Engineer: The target is UPF0235 protein Meso_3232, with this sequence: MPPSSWSRRSKNGIEIFVRLTPKSSSDAIEGVTEGPDGQAFLKARVRAIPEAGKANEALERLLASALGVPRRDVAVSSGAASRRKTVSITGDAAPLIASLDTIAEKRQGGGASAET

The starting minibinder is: PSGKELLLAILEEMEPYDFISRAKKLRERGGTPRDLYDFMAEVIKKAANDPYIARLYRLLLSMRDNEEFLRLLKIIVEGYGEDEEEVIRVIESQ

Co-folded model of the target and the binder:
């Protein structure tokens, strides 16, 4: 799945569409998946429970680390009570999109048990 | 979609923790499946800026008086309050 199917450019950077599983055994990015409506998502899981924004904060940290951007530049902007999140990332869109390609390729190319 | 299919789709796309926690409180206070329905509608409405969630919300509104749907909510209110996977499995078996 190309990054343009699960991300878009925004005024101050990019937005990523993420499907988050909280209360998991690890914090990990698991590749790209499609929802039942055909929308593509970056699939992620976090150990944090889905209480008081803890899962959203863990997702923000995970993405900041994976993209190599400051934590303050990453924020869940939509979907606080939903597993379907929109994550806003502030920065230059072109390098950010290139980083998304790398993240998706590594996860999908990394195993026979790709998460889809 | 059937009431079962709708409920499973909602539980899959939303955080079921809030629904299960509310069901547990309702069970302790003698609350009804209608009380859980009202809570679900309130929660899903807040996330309905997503077009798919908005569709689920509209379908939920159509189920307000649906006997099968309310019966499924009754199972959640009366039987299962702690484990999201178990709740989903029980609903799937109906």
């Amino acid at each position: 799945m190309p990054p343009s199917s699960w991300s878009r450019r925004s005024k101050n950077g990019i937005e990523i569409f993420v499907r988050l599983t909280p209360k998991s055994s690890s914090d990990a990015i698991e590749g790209v998946t499609e929802g039942p409506d055909g929308q593509a998502f970056l699939k992620a899981r976090v150990r944090a429970i889905p209480e008081a924004g803890k899962a959203n904060e863990a997702l923000e940290r995970l993405l900041a680390s994976a993209l190599g951007v400051p934590r303050r530049d990453v924020a869940v902007s939509s979907g606080a009570a939903s597993r379907r999140k929109t994550v806003s990332i502030t920065g230059d869109a072109a390098p950010l999109i290139a980083s998304l390609d790398t993240i998706a390729e590594k996860r999908q190319g990394g195993g026979a048990s790709a998460e889809t | 979609p059937s009431g079962k299919e709708l409920l499973l789709a909602i539980l899959e796309e939303m955080e079921p923790y809030d629904f299960i926690s509310r069901a547990k409180k309702l069970r302790e206070r003698g609350g009804t499946p209608r009380d859980l329905y009202d809570f679900m509608a309130e929660v899903i409405k807040k996330a309905a800026n997503d077009p798919y969630i908005a569709r689920l919300y509209r379908l939920l509104l159509s189920m307000r008086d649906n006997e099968e749907f309310l019966r499924l909510l009754k199972i959640i209110v009366e039987g299962y309050g702690e484990d999201e996977e178990e709740v989903i499995r029980v609903i799937e078996s109906q």

Analyst: All the structures and outcomes here come from computational predictions of the interface, and none is measured.

Engineer: Take E15Q+Y17R. Binder Glu15 rests on target Pro50, forms a backbone hydrogen bond with Ala81 and pairs with Arg83. Binder Tyr17 lies against target Pro50 and Glu51, hydrogen bonding to the latter. What happens?

Analyst: The predicted effect is strongly negative, and the variant has no reliable pose. Losing the charge, the ring or both could be responsible. The starting design remains the running best.

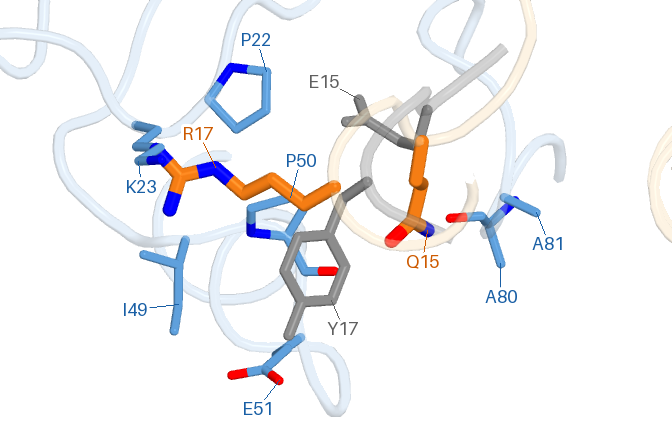
E15Q+Y17R overlaid on the earlier pose, with old side chains gray, new ones orange and target residues, including Pro50, Glu51 and Ala81, blue. The close-ups each come from a single predicted structure, whose polar contacts are dashed; a bond that most other predictions lack is treated as absent in the text.

Engineer: What about E84Y? Glu84, in the binder's sixth helix, only grazes target Lys23.

Analyst: It is far inferior by the score, and the binder's placement becomes uncertain. An acid near that lysine may be useful, but so faint a contact doesn't explain the size of the drop.

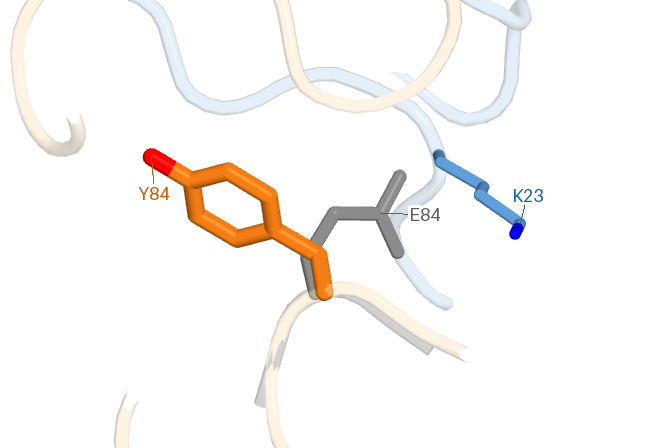
E84Y overlaid on the earlier pose, beside target Lys23.

Engineer: E12Y+E13Y changes the first helix. Binder Glu12 has a salt bridge and a backbone hydrogen bond to target Arg19. Binder Glu13 pairs with target Arg19 and Arg84, while its backbone bonds to Ser82 and Arg83. How do tyrosines fare?

Analyst: The predicted effect is negative, with no dependable pose. Neutral rings cannot replace those salt bridges, which probably matters, though the two mutations can't be judged separately.

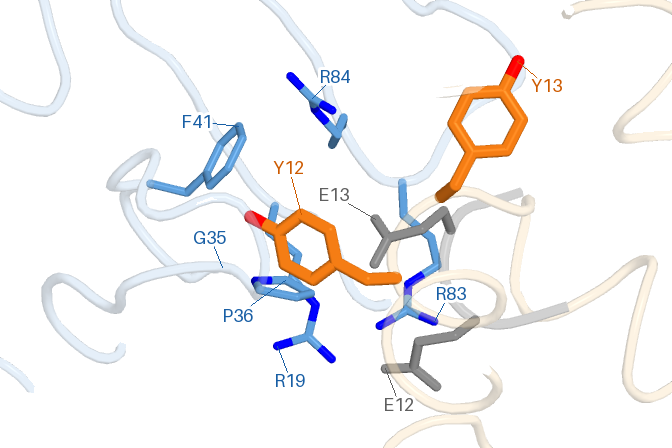
E12Y+E13Y with target Arg19, Pro36, Arg83 and Arg84.

Engineer: And Y17N alone, replacing the second-helix ring that lies on target Pro50 and Glu51?

Analyst: By the score it is far inferior, and no clear binding arrangement emerges. Asparagine can hydrogen bond, but it likely lacks the reach and the broad face that let tyrosine cover a proline.

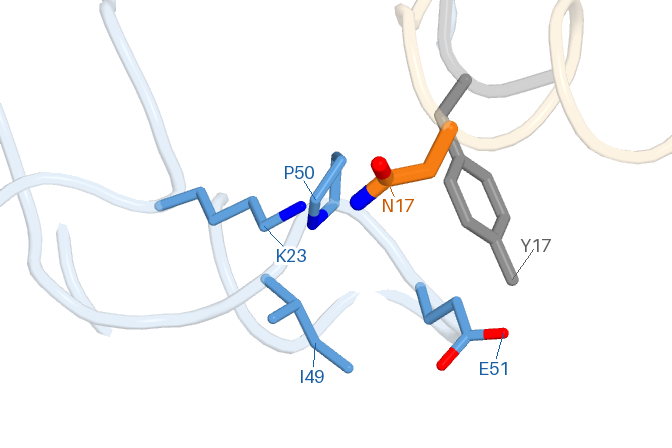
Y17N overlaid on the earlier pose, near target Ile49, Pro50 and Glu51.

Engineer: E15D+Y52H shortens the loop acid that pairs with target Arg83. It also replaces Tyr52 in the binder's fourth helix, which leans on target Pro36, Asp37 and Arg84. What is the outcome?

Analyst: A large negative predicted effect, with the pose unresolved. Aspartate may fall short of its partner and histidine offers less packing surface, so either could contribute.

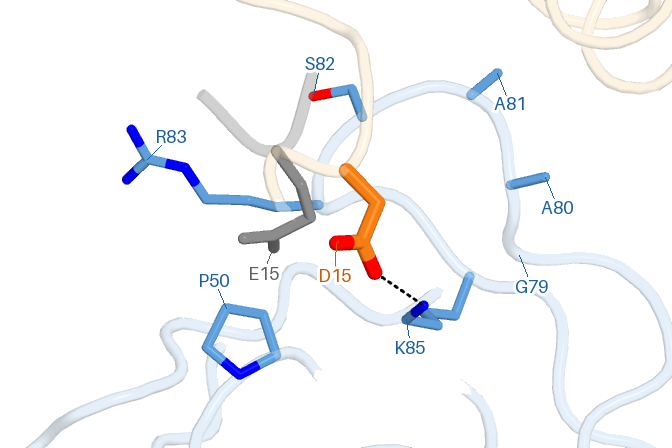
E15D among target Pro50, Ala81 and Arg83.

Engineer: How does E12K+D50S compare? Binder Glu12 pairs with target Arg19, and Asp50, in a binder loop, sits against target Arg84 in a salt bridge.

Analyst: It is inferior by the score and can't be placed with confidence. Removing two acids that face arginines may weaken the predicted attraction, but this doesn't show that each is needed.

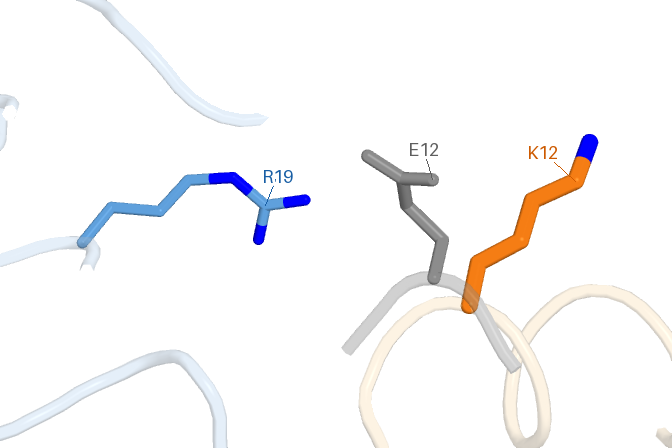
E12K beside target Arg19.

Engineer: E15L puts a hydrophobic side chain where glutamate meets target Pro50, Ala81 and Arg83. What does that do?

Analyst: The predicted effect is sharply negative, leaving no trustworthy pose. Leucine could in principle pack on proline, but it cannot pair with arginine, which suggests that glutamate's charged tip matters here.

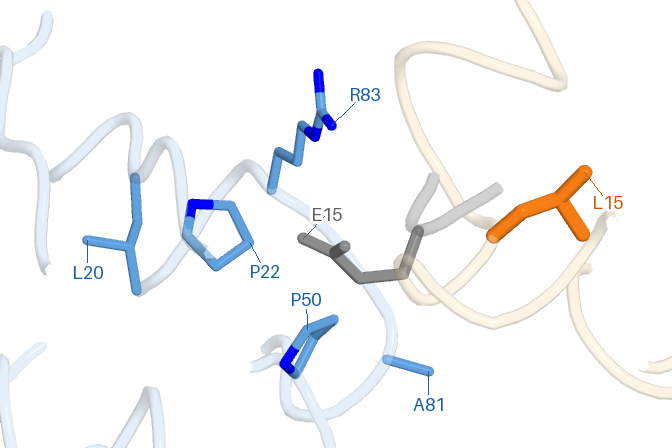
E15L overlaid on the earlier pose, with target Pro22, Pro50, Ala81 and Arg83.

Engineer: Consider E13D+D50G. Both original binder acids pair with target Arg84, and binder Glu13 also reaches target Arg19.

Analyst: That variant is much inferior by the score, and its docking is uncertain. A shorter acid may fail to span both arginines, while glycine removes a charge and may loosen the loop.

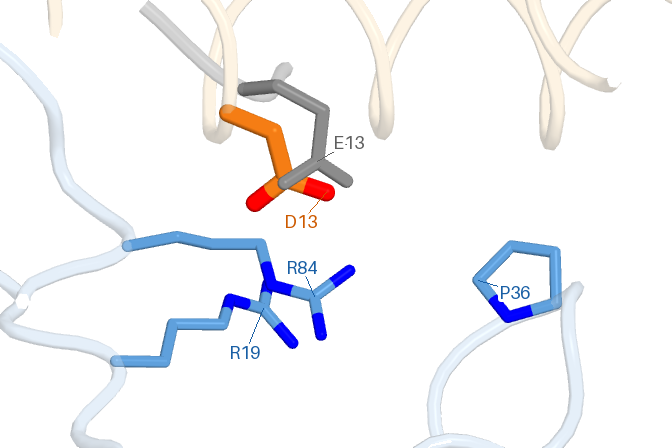
E13D with target Arg19, Pro36 and Arg84.

Engineer: What about E13K by itself, reversing the charge between target Arg19 and Arg84?

Analyst: Its predicted effect is strongly negative, with no settled pose. The likely cause is that lysine gives up the salt bridges and brings a positive charge close to two others.

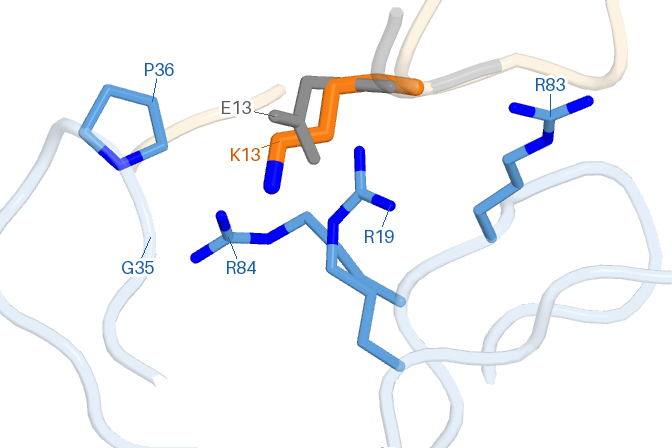
E13K overlaid on the earlier pose, near target Arg19, Arg83 and Arg84.

Engineer: In D18I+A47D, binder Asp18 in the second helix has no consistent target contact, and binder Ala47 in the third just brushes target Ser82. How does it rank?

Analyst: Far superior by the score, so it becomes the running best. Binder Ile18 lightly touches target Ala81. Binder Asp47 fits against target Gly79 and Ser82 and hydrogen bonds to the backbone of Ala80, Ala81 and Ser82. A closer fit to that loop plausibly helps, although neither mutation is isolated.

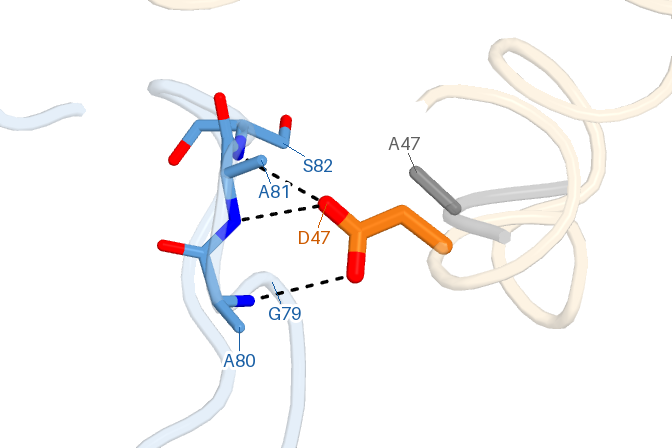
A47D with target Gly79, Ala80, Ala81 and Ser82.

Engineer: From that design, what does D47Y do to the position nestled against the target's Gly79 to Ser82 loop?

Analyst: The predicted effect is heavily negative, and the pose is no longer reliable. A bulky ring probably cannot fit so near the target's backbone.

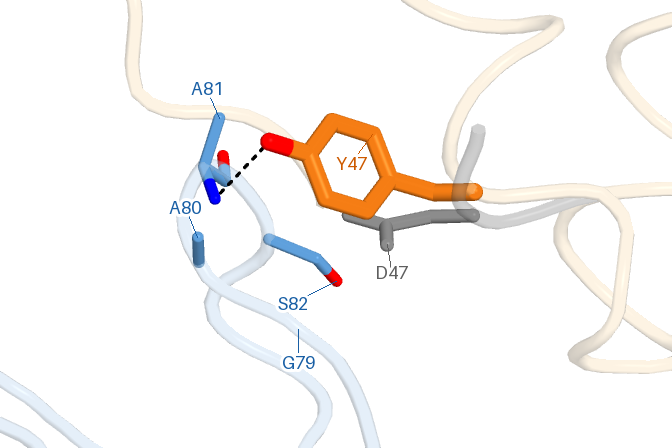
D47Y beside the target loop from Gly79 to Ser82.

Engineer: And E15D+I53S? Binder Glu15 now contacts target Pro22, Pro50 and Ala81, keeping its backbone bond to Ala81. Binder Ile53, in the fourth helix, rests on target Arg84.

Analyst: It is far inferior by the score, without a clear pose. Both side chains shrink, which may cost packing. E15D again comes with another mutation, so its own share is unknown.

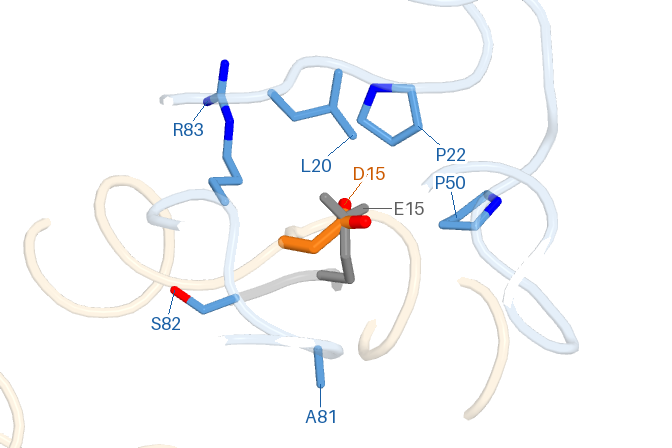
E15D with target Pro22, Pro50, Ala81 and Arg83.

Engineer: E12D+Y52R shortens the acid paired with target Arg19 and replaces the ring on target Pro36, Asp37 and Arg84. What follows?

Analyst: A strongly negative predicted effect, and the binder's position is in doubt. The new arginine loses aromatic packing and might repel target Arg84, though the shorter acid could also play a part.

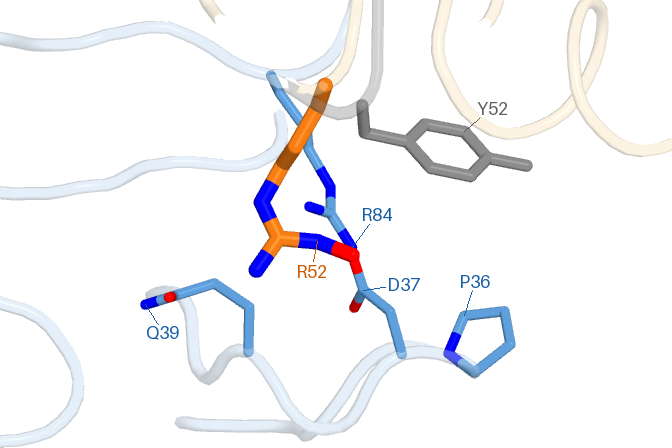
Y52R near target Pro36, Asp37 and Arg84.

Engineer: How about E12N+I18Y? Binder Glu12 has its salt bridge and backbone bond to target Arg19, while binder Ile18 only skims target Ala81.

Analyst: The predicted effect is positive, and both mutations join the running best. Binder Asn12 keeps the backbone bond without the salt bridge. Binder Tyr18 lies on target Ala81 and hydrogen bonds to the backbone of Pro50. These added contacts may outweigh the lost pairing, but the credit belongs to the two mutations together.

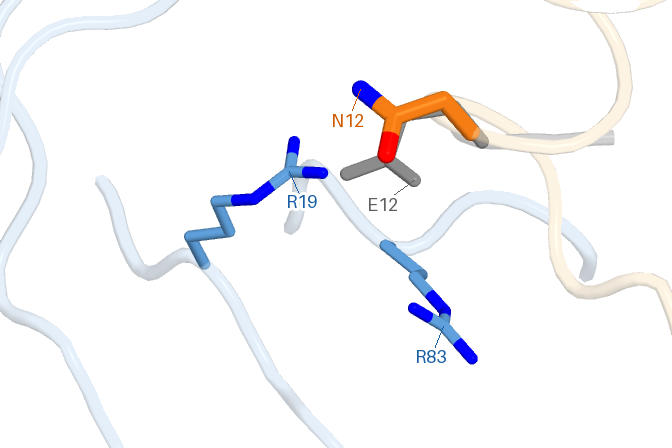
E12N with target Arg19 and Arg83.

Engineer: N12R changes that asparagine, whose backbone bonds to target Arg19. What is the result?

Analyst: It is superior by the score and is carried forward. Binder Arg12 keeps the same backbone bond, while binder Asp47 loses its packing against target Ser82. The contacts don't explain the gain, but this position evidently needs no negative charge.

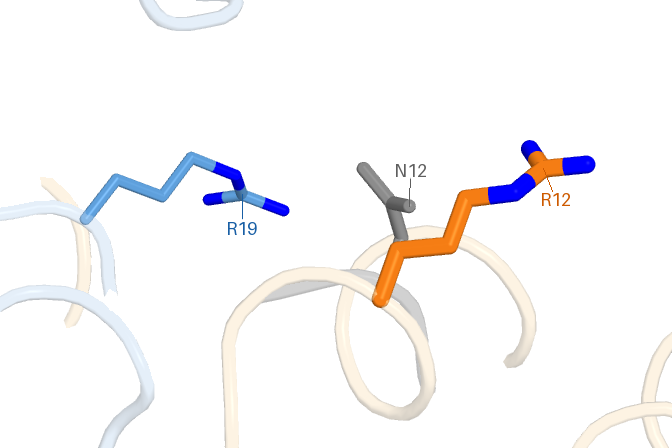
N12R beside target Arg19.

Engineer: What does I53W do, enlarging the side chain that rests on target Arg84?

Analyst: The predicted effect is strongly negative. Binder Trp53 contacts target Ser82 and Arg84 and hydrogen bonds to the serine, and binder Glu84 gains a salt bridge to target Arg83. However, binder Glu15 loses its own bridge to that arginine, and target Ala81 loses both packing from binder Met14 and a hydrogen bond from binder Asp47. The large ring seems to make its contacts at the expense of more valuable ones.

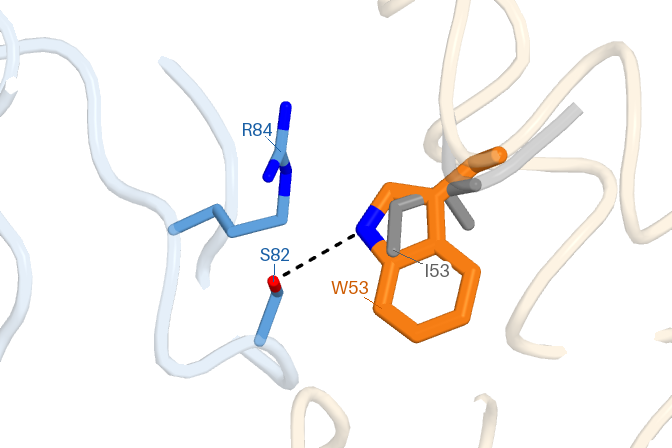
I53W with target Ser82 and Arg84.

Engineer: Take V43K+E84V. Binder Val43, in the third helix, grazes target Ala81, and in the running best binder Glu84 forms a salt bridge with target Lys23.

Analyst: By the score, this variant is inferior. Binder Lys43 still makes only a glancing contact with target Ala81, and binder Val84 has no lasting partner. The missing salt bridge is a plausible cause, though the added lysine may contribute.

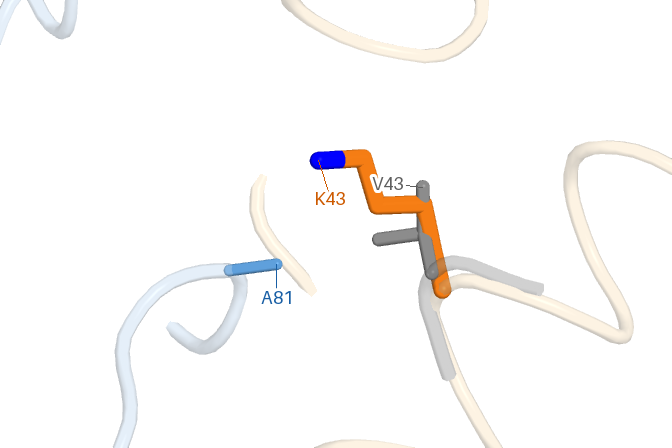
V43K near target Ala81.

Engineer: And D47P? Binder Asp47 now sits on target Gly79 and hydrogen bonds to the backbone of Ala81 and Ser82.

Analyst: The predicted effect is roughly neutral, and the running best keeps aspartate. Binder Pro47 fits against target Gly79 and Ser82 without those hydrogen bonds. Since proline is tolerated and tyrosine is not, a compact fit may matter more here than the bonds themselves.

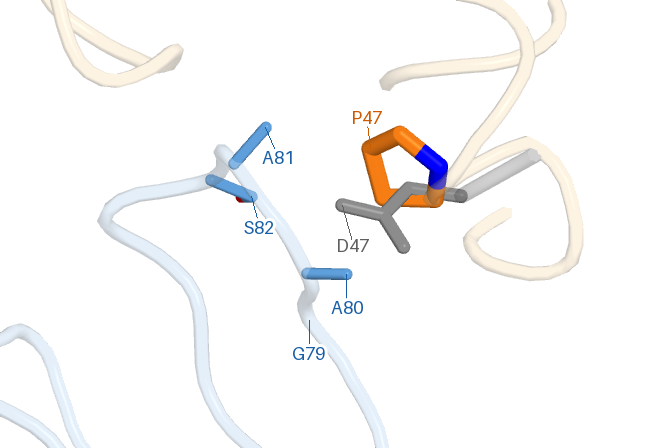
D47P with target Gly79, Ala80, Ala81 and Ser82.

Engineer: What about Y17F+D50V? Binder Tyr17 covers target Pro50 and Glu51 and hydrogen bonds to the latter, while binder Asp50 pairs with target Arg84.

Analyst: It is far inferior by the score. Binder Phe17 keeps the packing but lacks the hydrogen bond, and binder Val50 merely brushes target Ser78. Target Arg84 loses both that salt bridge and its contact with binder Ile53. The lost polar groups probably account for the drop, in unknown proportions.

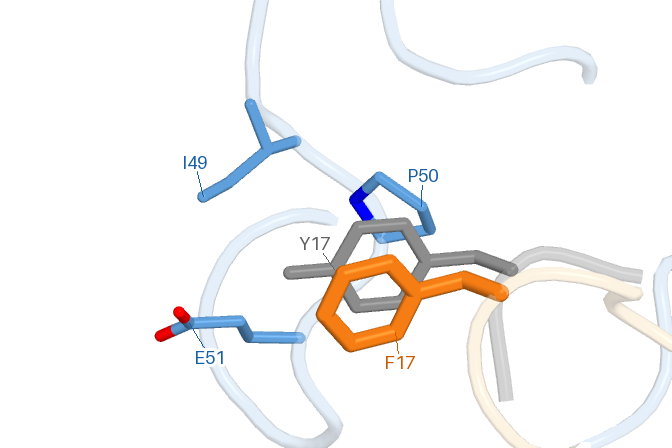
Y17F near target Ile49, Pro50 and Glu51.

Engineer: Which design ranks highest overall?

Analyst: The one carrying E12R+D18Y+A47D relative to the start. It is far superior to the start by the score, and its interface is predicted with confidence. Its sequence is: PSGKELLLAILREMEPYYFISRAKKLRERGGTPRDLYDFMAEVIKKDANDPYIARLYRLLLSMRDNEEFLRLLKIIVEGYGEDEEEVIRVIESQ

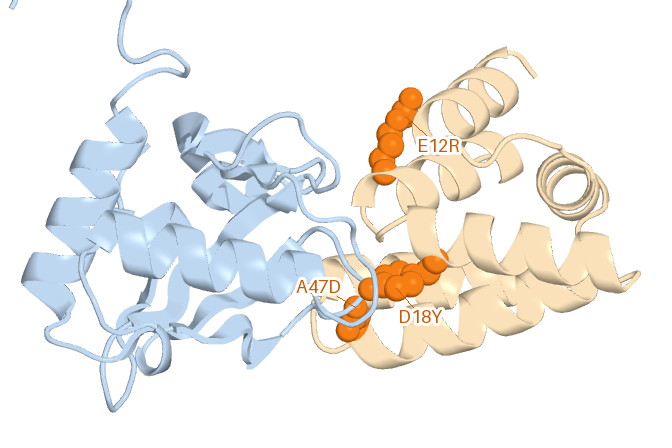
The whole final complex, with the target pale blue, the binder pale orange and side chains that differ from the start as orange spheres.

Engineer: So what does this target want from a binder?

Analyst: The predictions favor well-placed acids facing its basic residues: binder Glu13 between target Arg19 and Arg84, binder Glu15 at target Arg83, and binder Glu84 at target Lys23. Binder Asp50 at target Arg84 fits the pattern, though its evidence comes only from paired mutations. Binder position 12 is the exception, since it bonds through its backbone and favors arginine over asparagine.

They also favor a close fit to the target's loops. Binder Tyr17 and Tyr18 supply rings and hydrogen bonds around target Pro50, and binder Tyr52 covers target Pro36 and Asp37. The target's Gly79 to Ser82 loop is met by binder Met14 and a compact residue at binder position 47, either aspartate or proline.

They disfavor bulky aromatics at binder positions 47 and 53, a positive charge at 13, a small replacement for the ring at 17, and trading the acids at 15 or 84 for hydrophobic side chains.